Mutating a minibinder against an Entamoeba dispar BspA family protein

The target is a leucine-rich repeat protein of the BspA family from Entamoeba dispar, possibly a single domain of it: MTSITISSPITEIGQFCFYDCSSLTSINIPTSVSKIGIACFRGCLSLTSINIPPSISKIEGGCFSGCSSLKSINIPSSITKLGNGCFYGCTSLTSINIPSSITSFGKSCFYECGCEEEIKRNERIPIDCFK

The starting binder has 94 residues: MEEAVRAFRELRRMYEAGRLAKFNREVQREIMRLAKEESRGLRRRDPEIDRDPDYQELLDILVEAMWGHKTAEERERLMRRYLELGRRLIERLQ

Modelled complex:
Amino acid sequence: MTSITISSPITEIGQFCFYDCSSLTSINIPTSVSKIGIACFRGCLSLTSINIPPSISKIEGGCFSGCSSLKSINIPSSITKLGNGCFYGCTSLTSINIPSSITSFGKSCFYECGCEEEIKRNERIPIDCFK
Amino acid sequence: MEEAVRAFRELRRMYEAGRLAKFNREVQREIMRLAKEESRGLRRRDPEIDRDPDYQELLDILVEAMWGHKTAEERERLMRRYLELGRRLIERLQ
Repeated sequence: MTSITISSPITEIGQFCFYDCSSLTSINIPTSVSKIGIACFRGCLSLTSINIPPSISKIEGGCFSGCSSLKSINIPSSITKLGNGCFYGCTSLTSINIPSSITSFGKSCFYECGCEEEIKRNERIPIDCFK
Repeated sequence: MEEAVRAFRELRRMYEAGRLAKFNREVQREIMRLAKEESRGLRRRDPEIDRDPDYQELLDILVEAMWGHKTAEERERLMRRYLELGRRLIERLQ
């Protein structure tokens, strides 16, 4: 069980920063962070929840790919784009808010998501998100 | 730039030797290690590289290649394209 607190007012968390950190259970991301890099939390198998800072405009490709223990996530209305595969394989995610501000959906971004069938009822969401 | 070129050459060597056909965890880890070294070198040379469409496609391909539902044939095509983009970026920034 690993929990990380970032106490410094950093503005970016880099590409692949926590890639395959499979023991990470929680992380507090400071509100100063305005960018989280591609595939940053890919393979964080034990991560159950995470805060998305309010100044982020895009969830980058693969960002939460394989976060199979992630149960919930709040997508702030600042987000306009979901990257390719950003929630790929989030099998425990039982619901997800999809703000009307999101106008770009990456391919496979909800592939094998726990709430996949609920998400499919939203006609705004392209079928490519689930393949 | 030496870091990016070295990583690119190692990735190309893996591809040409057919090591990507067996896409097990060890191969995946080695690809990710080399891709991170390549990216770090490219970013050091060009701090604004996030604006480069070839770099964005390079990253998207890397992410897609690691998805579990990809067939060996699909991964081979993705990695071939990955190497082409890497070559173009290195050539443009040298």

The site is a loop-lined surface running from target Gln15, Phe16 and Tyr19, past Ile38, to Gly85, Tyr88 and Lys107. The binder covers it with helices 2 and 3 and adjoining loops. All structures and binding effects here are computed, not measured, and may be mistaken. Each variant is made from the current lead and compared with it, beginning with the starting binder. Residues belong to the binder unless marked as the target's.

1. Problem: Leu62 rests on target Phe16, Glu64 forms a salt bridge with target Lys107, and Trp67 covers target Asn84, Gly85, Tyr88 and Ser108. What do L62Q, E64R and W67F do together? Solution: Predicted binding is greatly reduced, and no reliable complex emerges. Lost nonpolar surface and a positive charge facing lysine are both plausible causes.

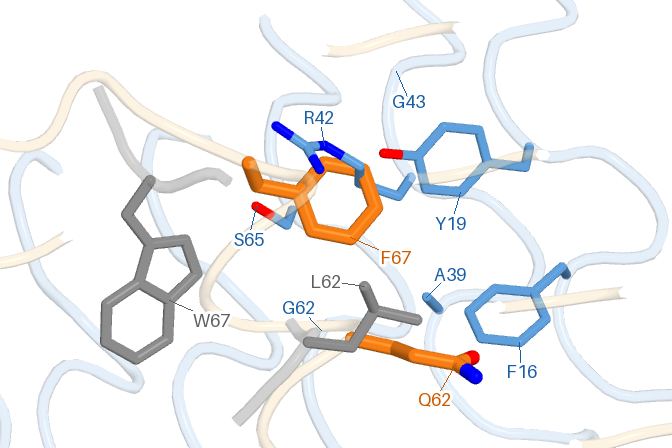
W67F and L62Q near target Phe16, Tyr19 and Arg42, with old side chains gray, new ones orange and target residues blue. Throughout, dashed lines are the polar contacts of just the one model drawn; only those that persist from model to model count as bonds in the text.

2. Problem: Met32 lies against target Phe16 and Tyr19, Arg43 against target Gln15, and Leu59 against target Phe16 and Ile38. How does a variant with M32V, R43Y and L59R fare? Solution: The predicted effect is strongly negative, leaving the placement uncertain. Arginine at 59 may suit its nonpolar neighbors poorly, though any of the mutations could contribute.

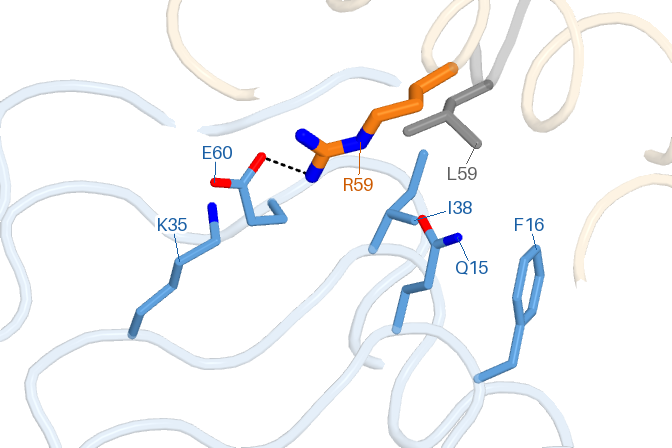
L59R with target Gln15, Phe16 and Ile38.

3. Problem: Glu64, in helix 3, pairs with target Lys107. What follows from E64S alone? Solution: Predicted affinity decreases sharply. Ser64 makes no lasting contact, and a new salt bridge between Arg43 and target Glu12 does not compensate. Serine probably lacks the reach and charge to engage the lysine, and it also favors helices less.

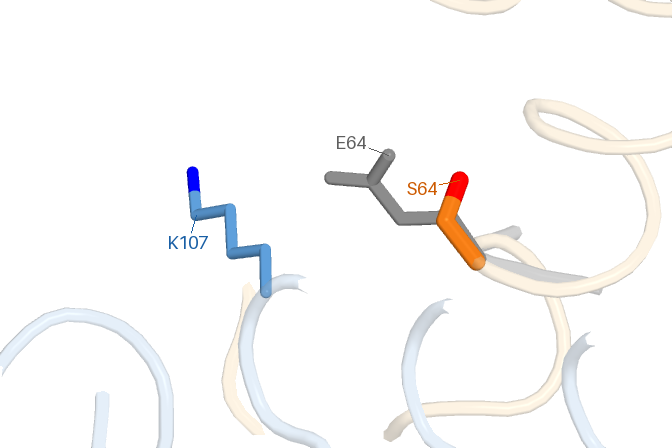
E64S with target Lys107.

4. Problem: Met32, in helix 2, touches target Phe16 and Tyr19. What is the effect of M32Y? Solution: The mutation is predicted to be very damaging. Yet Tyr32 keeps both partners, and it and Gln28 gain hydrogen bonds to target Arg42. These contacts do not explain the result; a rigid ring may fit less comfortably than flexible methionine.

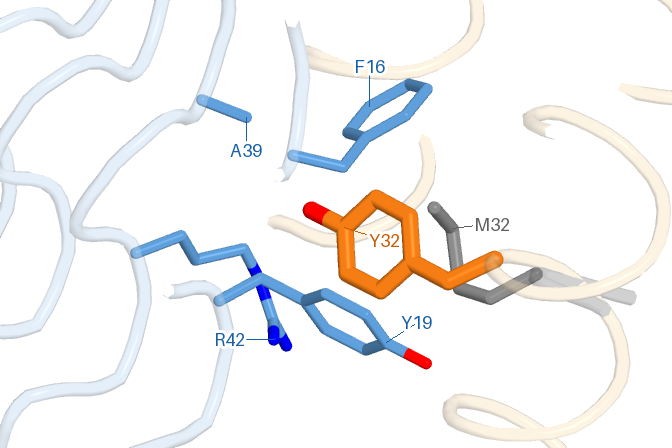
M32Y with target Phe16, Tyr19 and Arg42.

5. Problem: The loop residue His69 hydrogen-bonds to target Tyr88 and leans on that residue and target Tyr111. How does H69Y compare? Solution: Predicted binding is much reduced. Tyr69 still touches target Tyr88, but the hydrogen bonding and the contact with target Tyr111 disappear. The larger ring apparently gives up these interactions without gaining replacements.

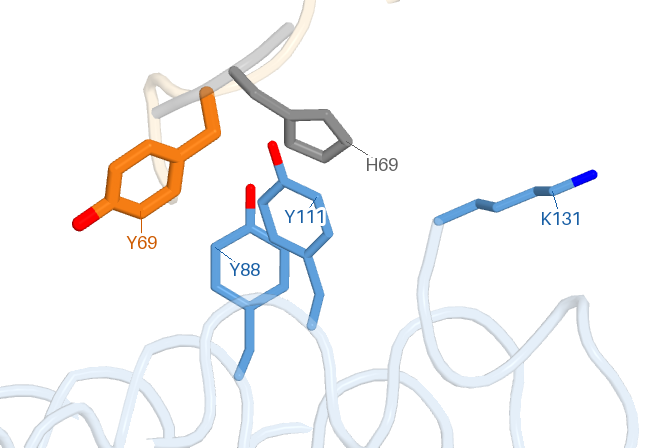
H69Y with target Tyr88, Tyr111 and Lys131.

6. Problem: Lys36 touches target Phe16, Leu59 meets target Phe16 and Ile38, and Met66 grazes target Tyr19 and Arg42. What comes of K36E, L59M and M66L? Solution: Predicted affinity decreases greatly. Glu36 keeps its contact, Met59 retains only target Ile38, and Leu66 has no stable partner. The unmutated Trp67 leaves target Asn84, Gly85 and Ser108 for target Arg42, a displacement that may account for the loss.

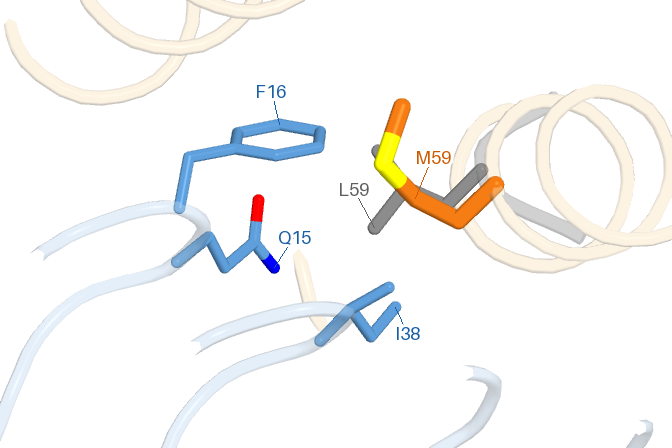
L59M with target Gln15, Phe16 and Ile38.

7. Problem: Met32 sits by target Phe16 and Tyr19, while Trp67 and His69 both contact target Tyr88. What happens with M32D, W67V and H69W? Solution: The combination is predicted to be highly damaging, and the binder shifts. Asp32 hydrogen-bonds to target Tyr19 but approaches the like-charged target Asp20. Val67 loses target Asn84, and Trp69 only skims target Lys131. Repulsion and poorer packing may both contribute.

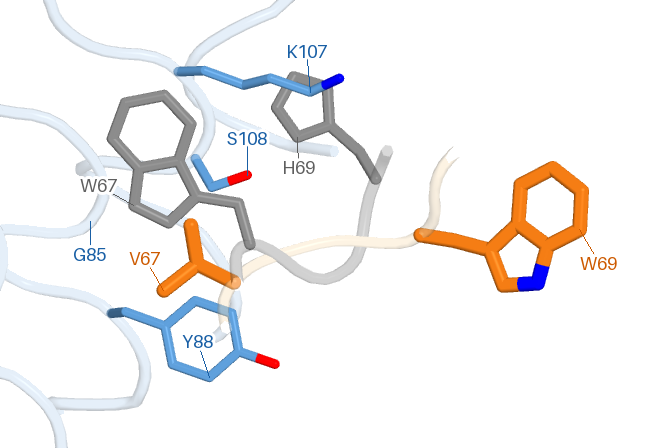
W67V and H69W with target Gly85, Tyr88 and Ser108.

8. Problem: Asp50 forms a salt bridge with target Lys35, and Trp67 and His69 hold the region around target Tyr88. How do D50L, W67A and H69D affect binding? Solution: The predicted effect is heavily negative, with no dependable binding position. Alanine leaves most of tryptophan's space empty, a likely cost, but the other mutations cannot be separated from it.

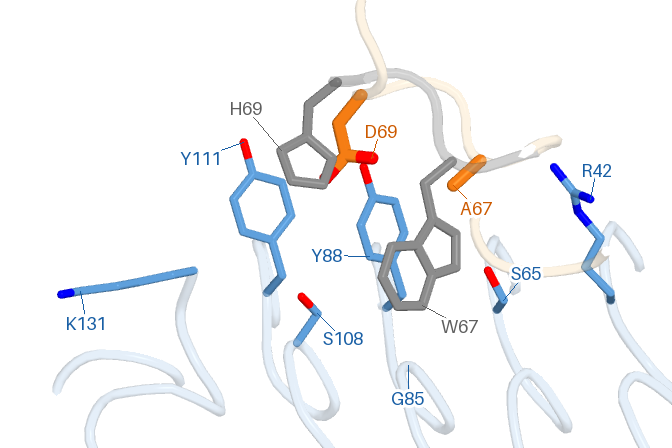
W67A and H69D with target Gly85, Tyr88 and Tyr111.

9. Problem: Leu59 and Val63 both lie on target Ile38, Val63 also meets target Gly61, and Trp67 covers target Gly85. What do L59F, V63K and W67Q produce? Solution: Predicted affinity decreases steeply, and the complex is poorly defined. A charge at 63 and an amide at 67 may be poor substitutes for close nonpolar packing.

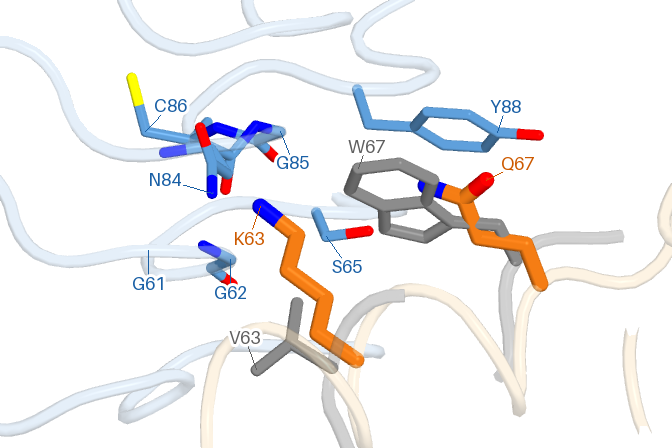
W67Q and V63K with target Gly61, Asn84, Gly85 and Tyr88.

10. Problem: Arg43 lies along target Gln15, Val63 on target Ile38 and Gly61, and His69 on target Tyr88 and Tyr111. What is the result of R43E, V63I and H69E? Solution: Predicted binding is improved, and this variant becomes the current lead. Ile63 keeps valine's partners and also reaches target Asn84, Glu69 rests on target Lys131, and Glu43 hardly meets target Gln15. The binder shifts: Arg25 pairs with target Glu112, and Gln28 and Met32 engage target Arg42. These gains appear to outweigh losses such as Asp50's salt bridge, but no single mutation can be credited.

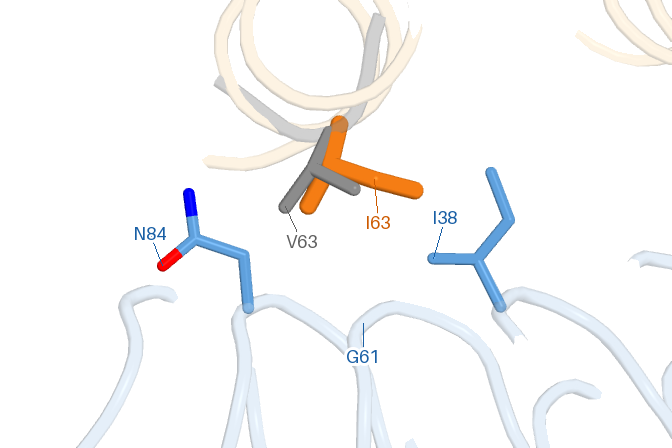
V63I with target Ile38, Gly61 and Asn84.

11. Problem: Lys36 now lies on target Phe16 and Tyr19, Glu43 brushes target Gln15, and Trp67 spans target Gly62, Asn84, Gly85, Tyr88 and Ser108. What do K36E, E43R and W67M do? Solution: Predicted binding is sharply reduced. Glu36 loses target Tyr19, Arg43 remains marginal, and Met67 loses target Gly62 and Ser108. The binder moves, breaking links to target Arg42 and Glu112 made by Gln28 and Arg25. Methionine probably cannot replace a broad ring, though it is not tested alone.

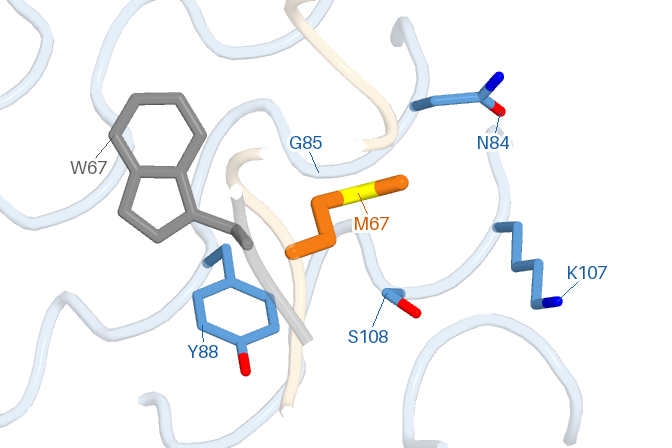
W67M with target Asn84, Gly85, Tyr88 and Ser108.

12. Problem: The backbone of Gly68 hydrogen-bonds to target Ser108. How does G68H fare? Solution: It is predicted to be severely damaging. His68 loses that bond and only grazes target Tyr88, while the binder shifts and gives up its links to target Arg42 and Glu112. Glycine may permit a loop shape or close approach that histidine obstructs.

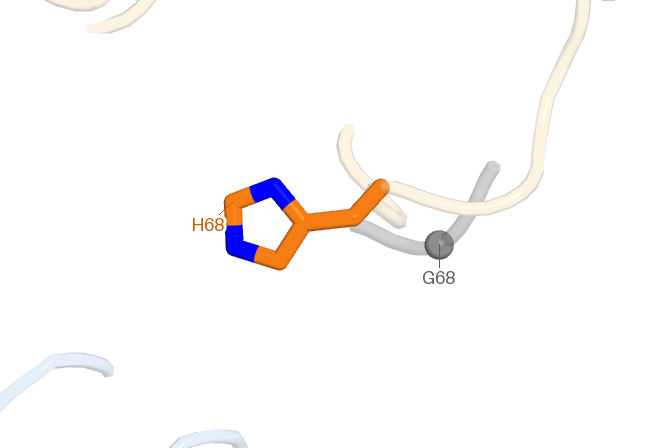
G68H, with no target residue near enough to be drawn.

13. Problem: Tyr55, in helix 3, lightly touches target Gln15. What follows from Y55T? Solution: Predicted affinity decreases drastically, and no convincing complex forms. So faint a contact does not explain this. The ring may support the binder's own fold, or β-branched threonine may unsettle the helix.

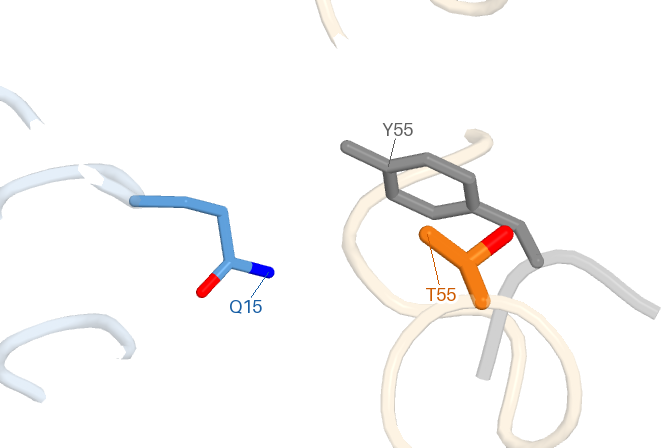
Y55T with target Gln15.

14. Problem: Arg29 skims target Tyr19 and Arg42, Arg33 skims target Tyr19, and Trp67 covers the patch around target Gly85. What happens with R29V, R33M and W67Q? Solution: The predicted effect is strongly negative, and the binder finds no clear position. Tryptophan has the most contact to lose, making W67Q the main suspect, though an unproven one.

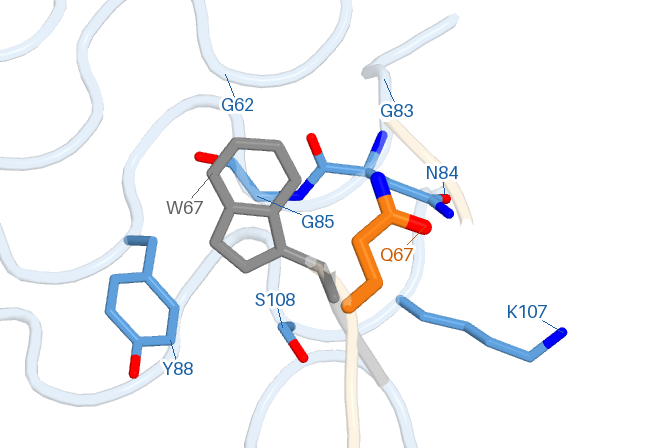
W67Q with target Asn84, Gly85, Tyr88 and Ser108.

15. Problem: Arg29 lightly meets target Tyr19 and Arg42, Glu43 brushes target Gln15, and Glu69 rests on target Lys131. How does a variant with R29K, E43Y and E69S compare? Solution: Predicted binding is greatly reduced. Tyr43 hydrogen-bonds to target Glu12, but Lys29 and Ser69 lack steady partners. The binder shifts, and losing the Arg25 salt bridge and Gln28 hydrogen bond may outweigh the gains.

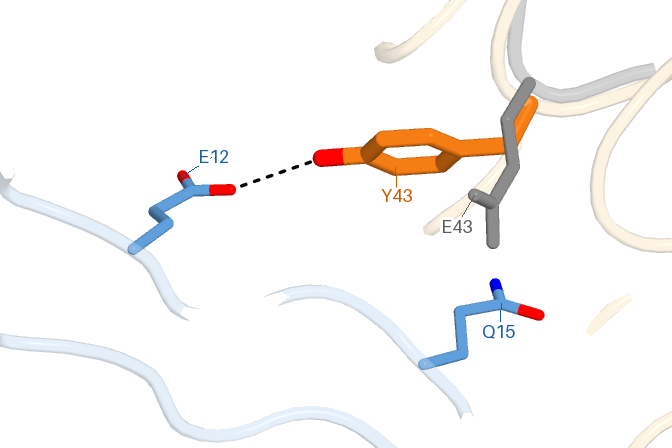
E43Y with target Glu12 and Gln15.

16. Problem: Arg25 bonds to target Tyr88 and Glu112, Lys36 lies on target Phe16 and Tyr19, and Leu59 meets target Gln15 and Ile38. What comes of R25F, K36M and L59H? Solution: Together they are predicted to be very damaging, with no trustworthy placement. Phenylalanine cannot supply arginine's polar bonds, and histidine is more polar than leucine, so either could be responsible.

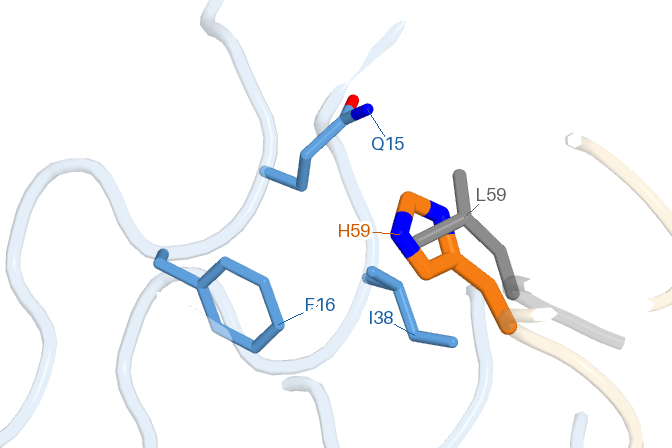
L59H with target Gln15, Phe16 and Ile38.

17. Problem: Glu64 now only grazes target Asn84 and Lys107. What is the effect of E64M? Solution: Predicted affinity decreases sharply, and the complex becomes uncertain. The light contacts alone do not account for this. Since serine is also damaging here, a negative charge near target Lys107 may matter even without a steady salt bridge.

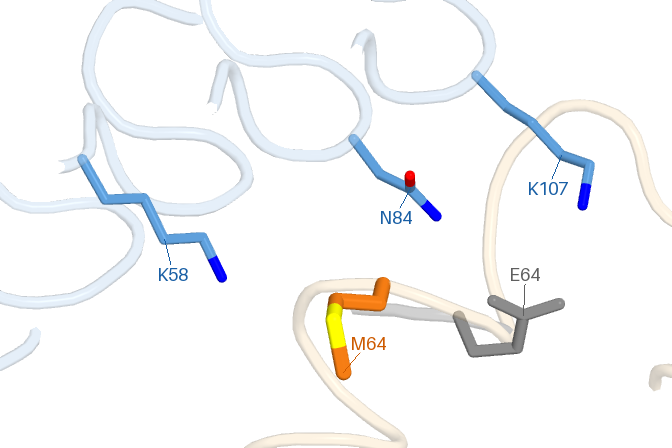
E64M with target Lys58, Asn84 and Lys107.

18. Problem: Glu43 sits at the end of helix 2, just touching target Gln15. What does E43Q do? Solution: The mutation is predicted to be advantageous, and the variant becomes the current lead. Gln43 remains peripheral, but the backbone of Ile63 gains a hydrogen bond to target Asn84. The local contacts offer little explanation; removing a negative charge in the vicinity of target Glu12 may help the binder settle.

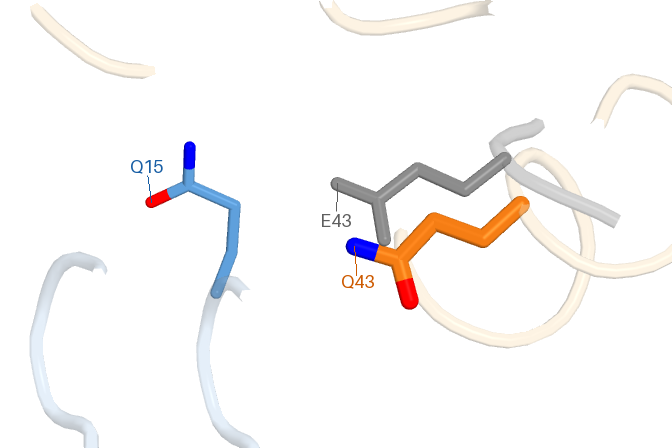
E43Q with target Gln15.

19. Problem: The backbone of Arg33 hydrogen-bonds to target Tyr19. How does R33M fare? Solution: It is predicted to be tolerated, with binding essentially unchanged, and the current lead stays. Met33 makes the same bond, presumably because it needs no particular side chain. This suggests that R29V or W67Q causes the loss in variant 14.

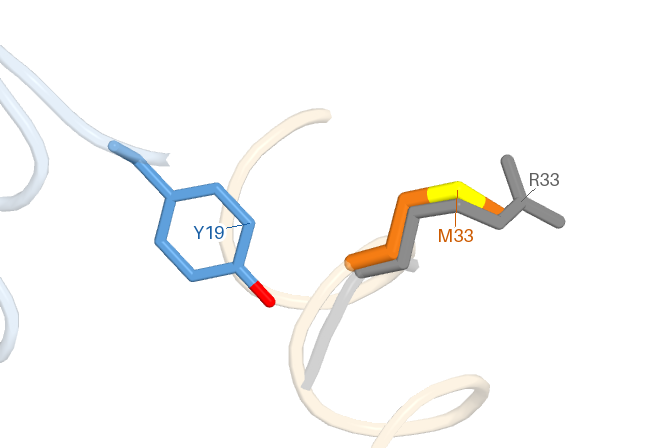
R33M with target Tyr19.

The best design is variant 18, which differs from the start by R43Q, V63I and H69E and has improved predicted binding through a confidently modelled interface: MEEAVRAFRELRRMYEAGRLAKFNREVQREIMRLAKEESRGLQRRDPEIDRDPDYQELLDILIEAMWGEKTAEERERLMRRYLELGRRLIERLQ

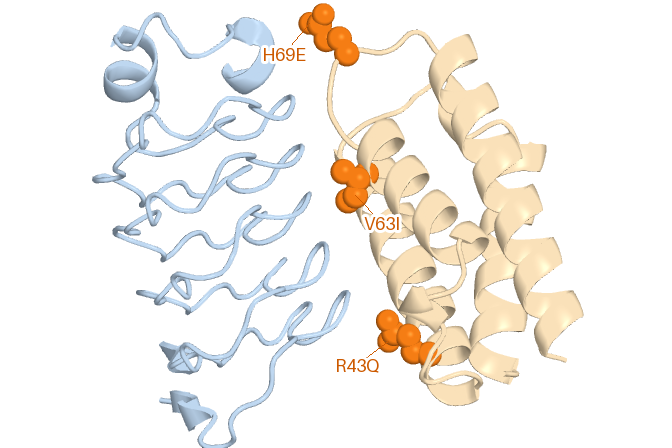
The whole final complex, with the target pale blue, the binder pale orange and side chains that differ from the start as orange spheres.

The predictions favor a nonpolar core of Leu59 and Ile63 over target Ile38, with a broad ring, Trp67, across target Gly85 and Tyr88. Every variant replacing Leu59 or Trp67 fares much worse, although always alongside other mutations. Gly68 appears to need its small size to keep its backbone bonded to target Ser108.

Along helix 2, the predictions favor a positive Arg25 facing target Glu112, a polar Gln28 and flexible Met32 at target Arg42, and the long Lys36 across target Phe16 and Tyr19. Neutral glutamine is preferred to glutamate at 43, while position 33 accepts arginine or methionine. Tyr55 and the acidic Glu64 are worth keeping despite their modest contacts.

The predictions argue against tyrosine at 32 or 69, a bulky residue at 68 and, less certainly, charges in the nonpolar core. An added hydrogen bond is no guarantee of better predicted binding, especially when the binder shifts and loses its hold on target Arg42 and Glu112.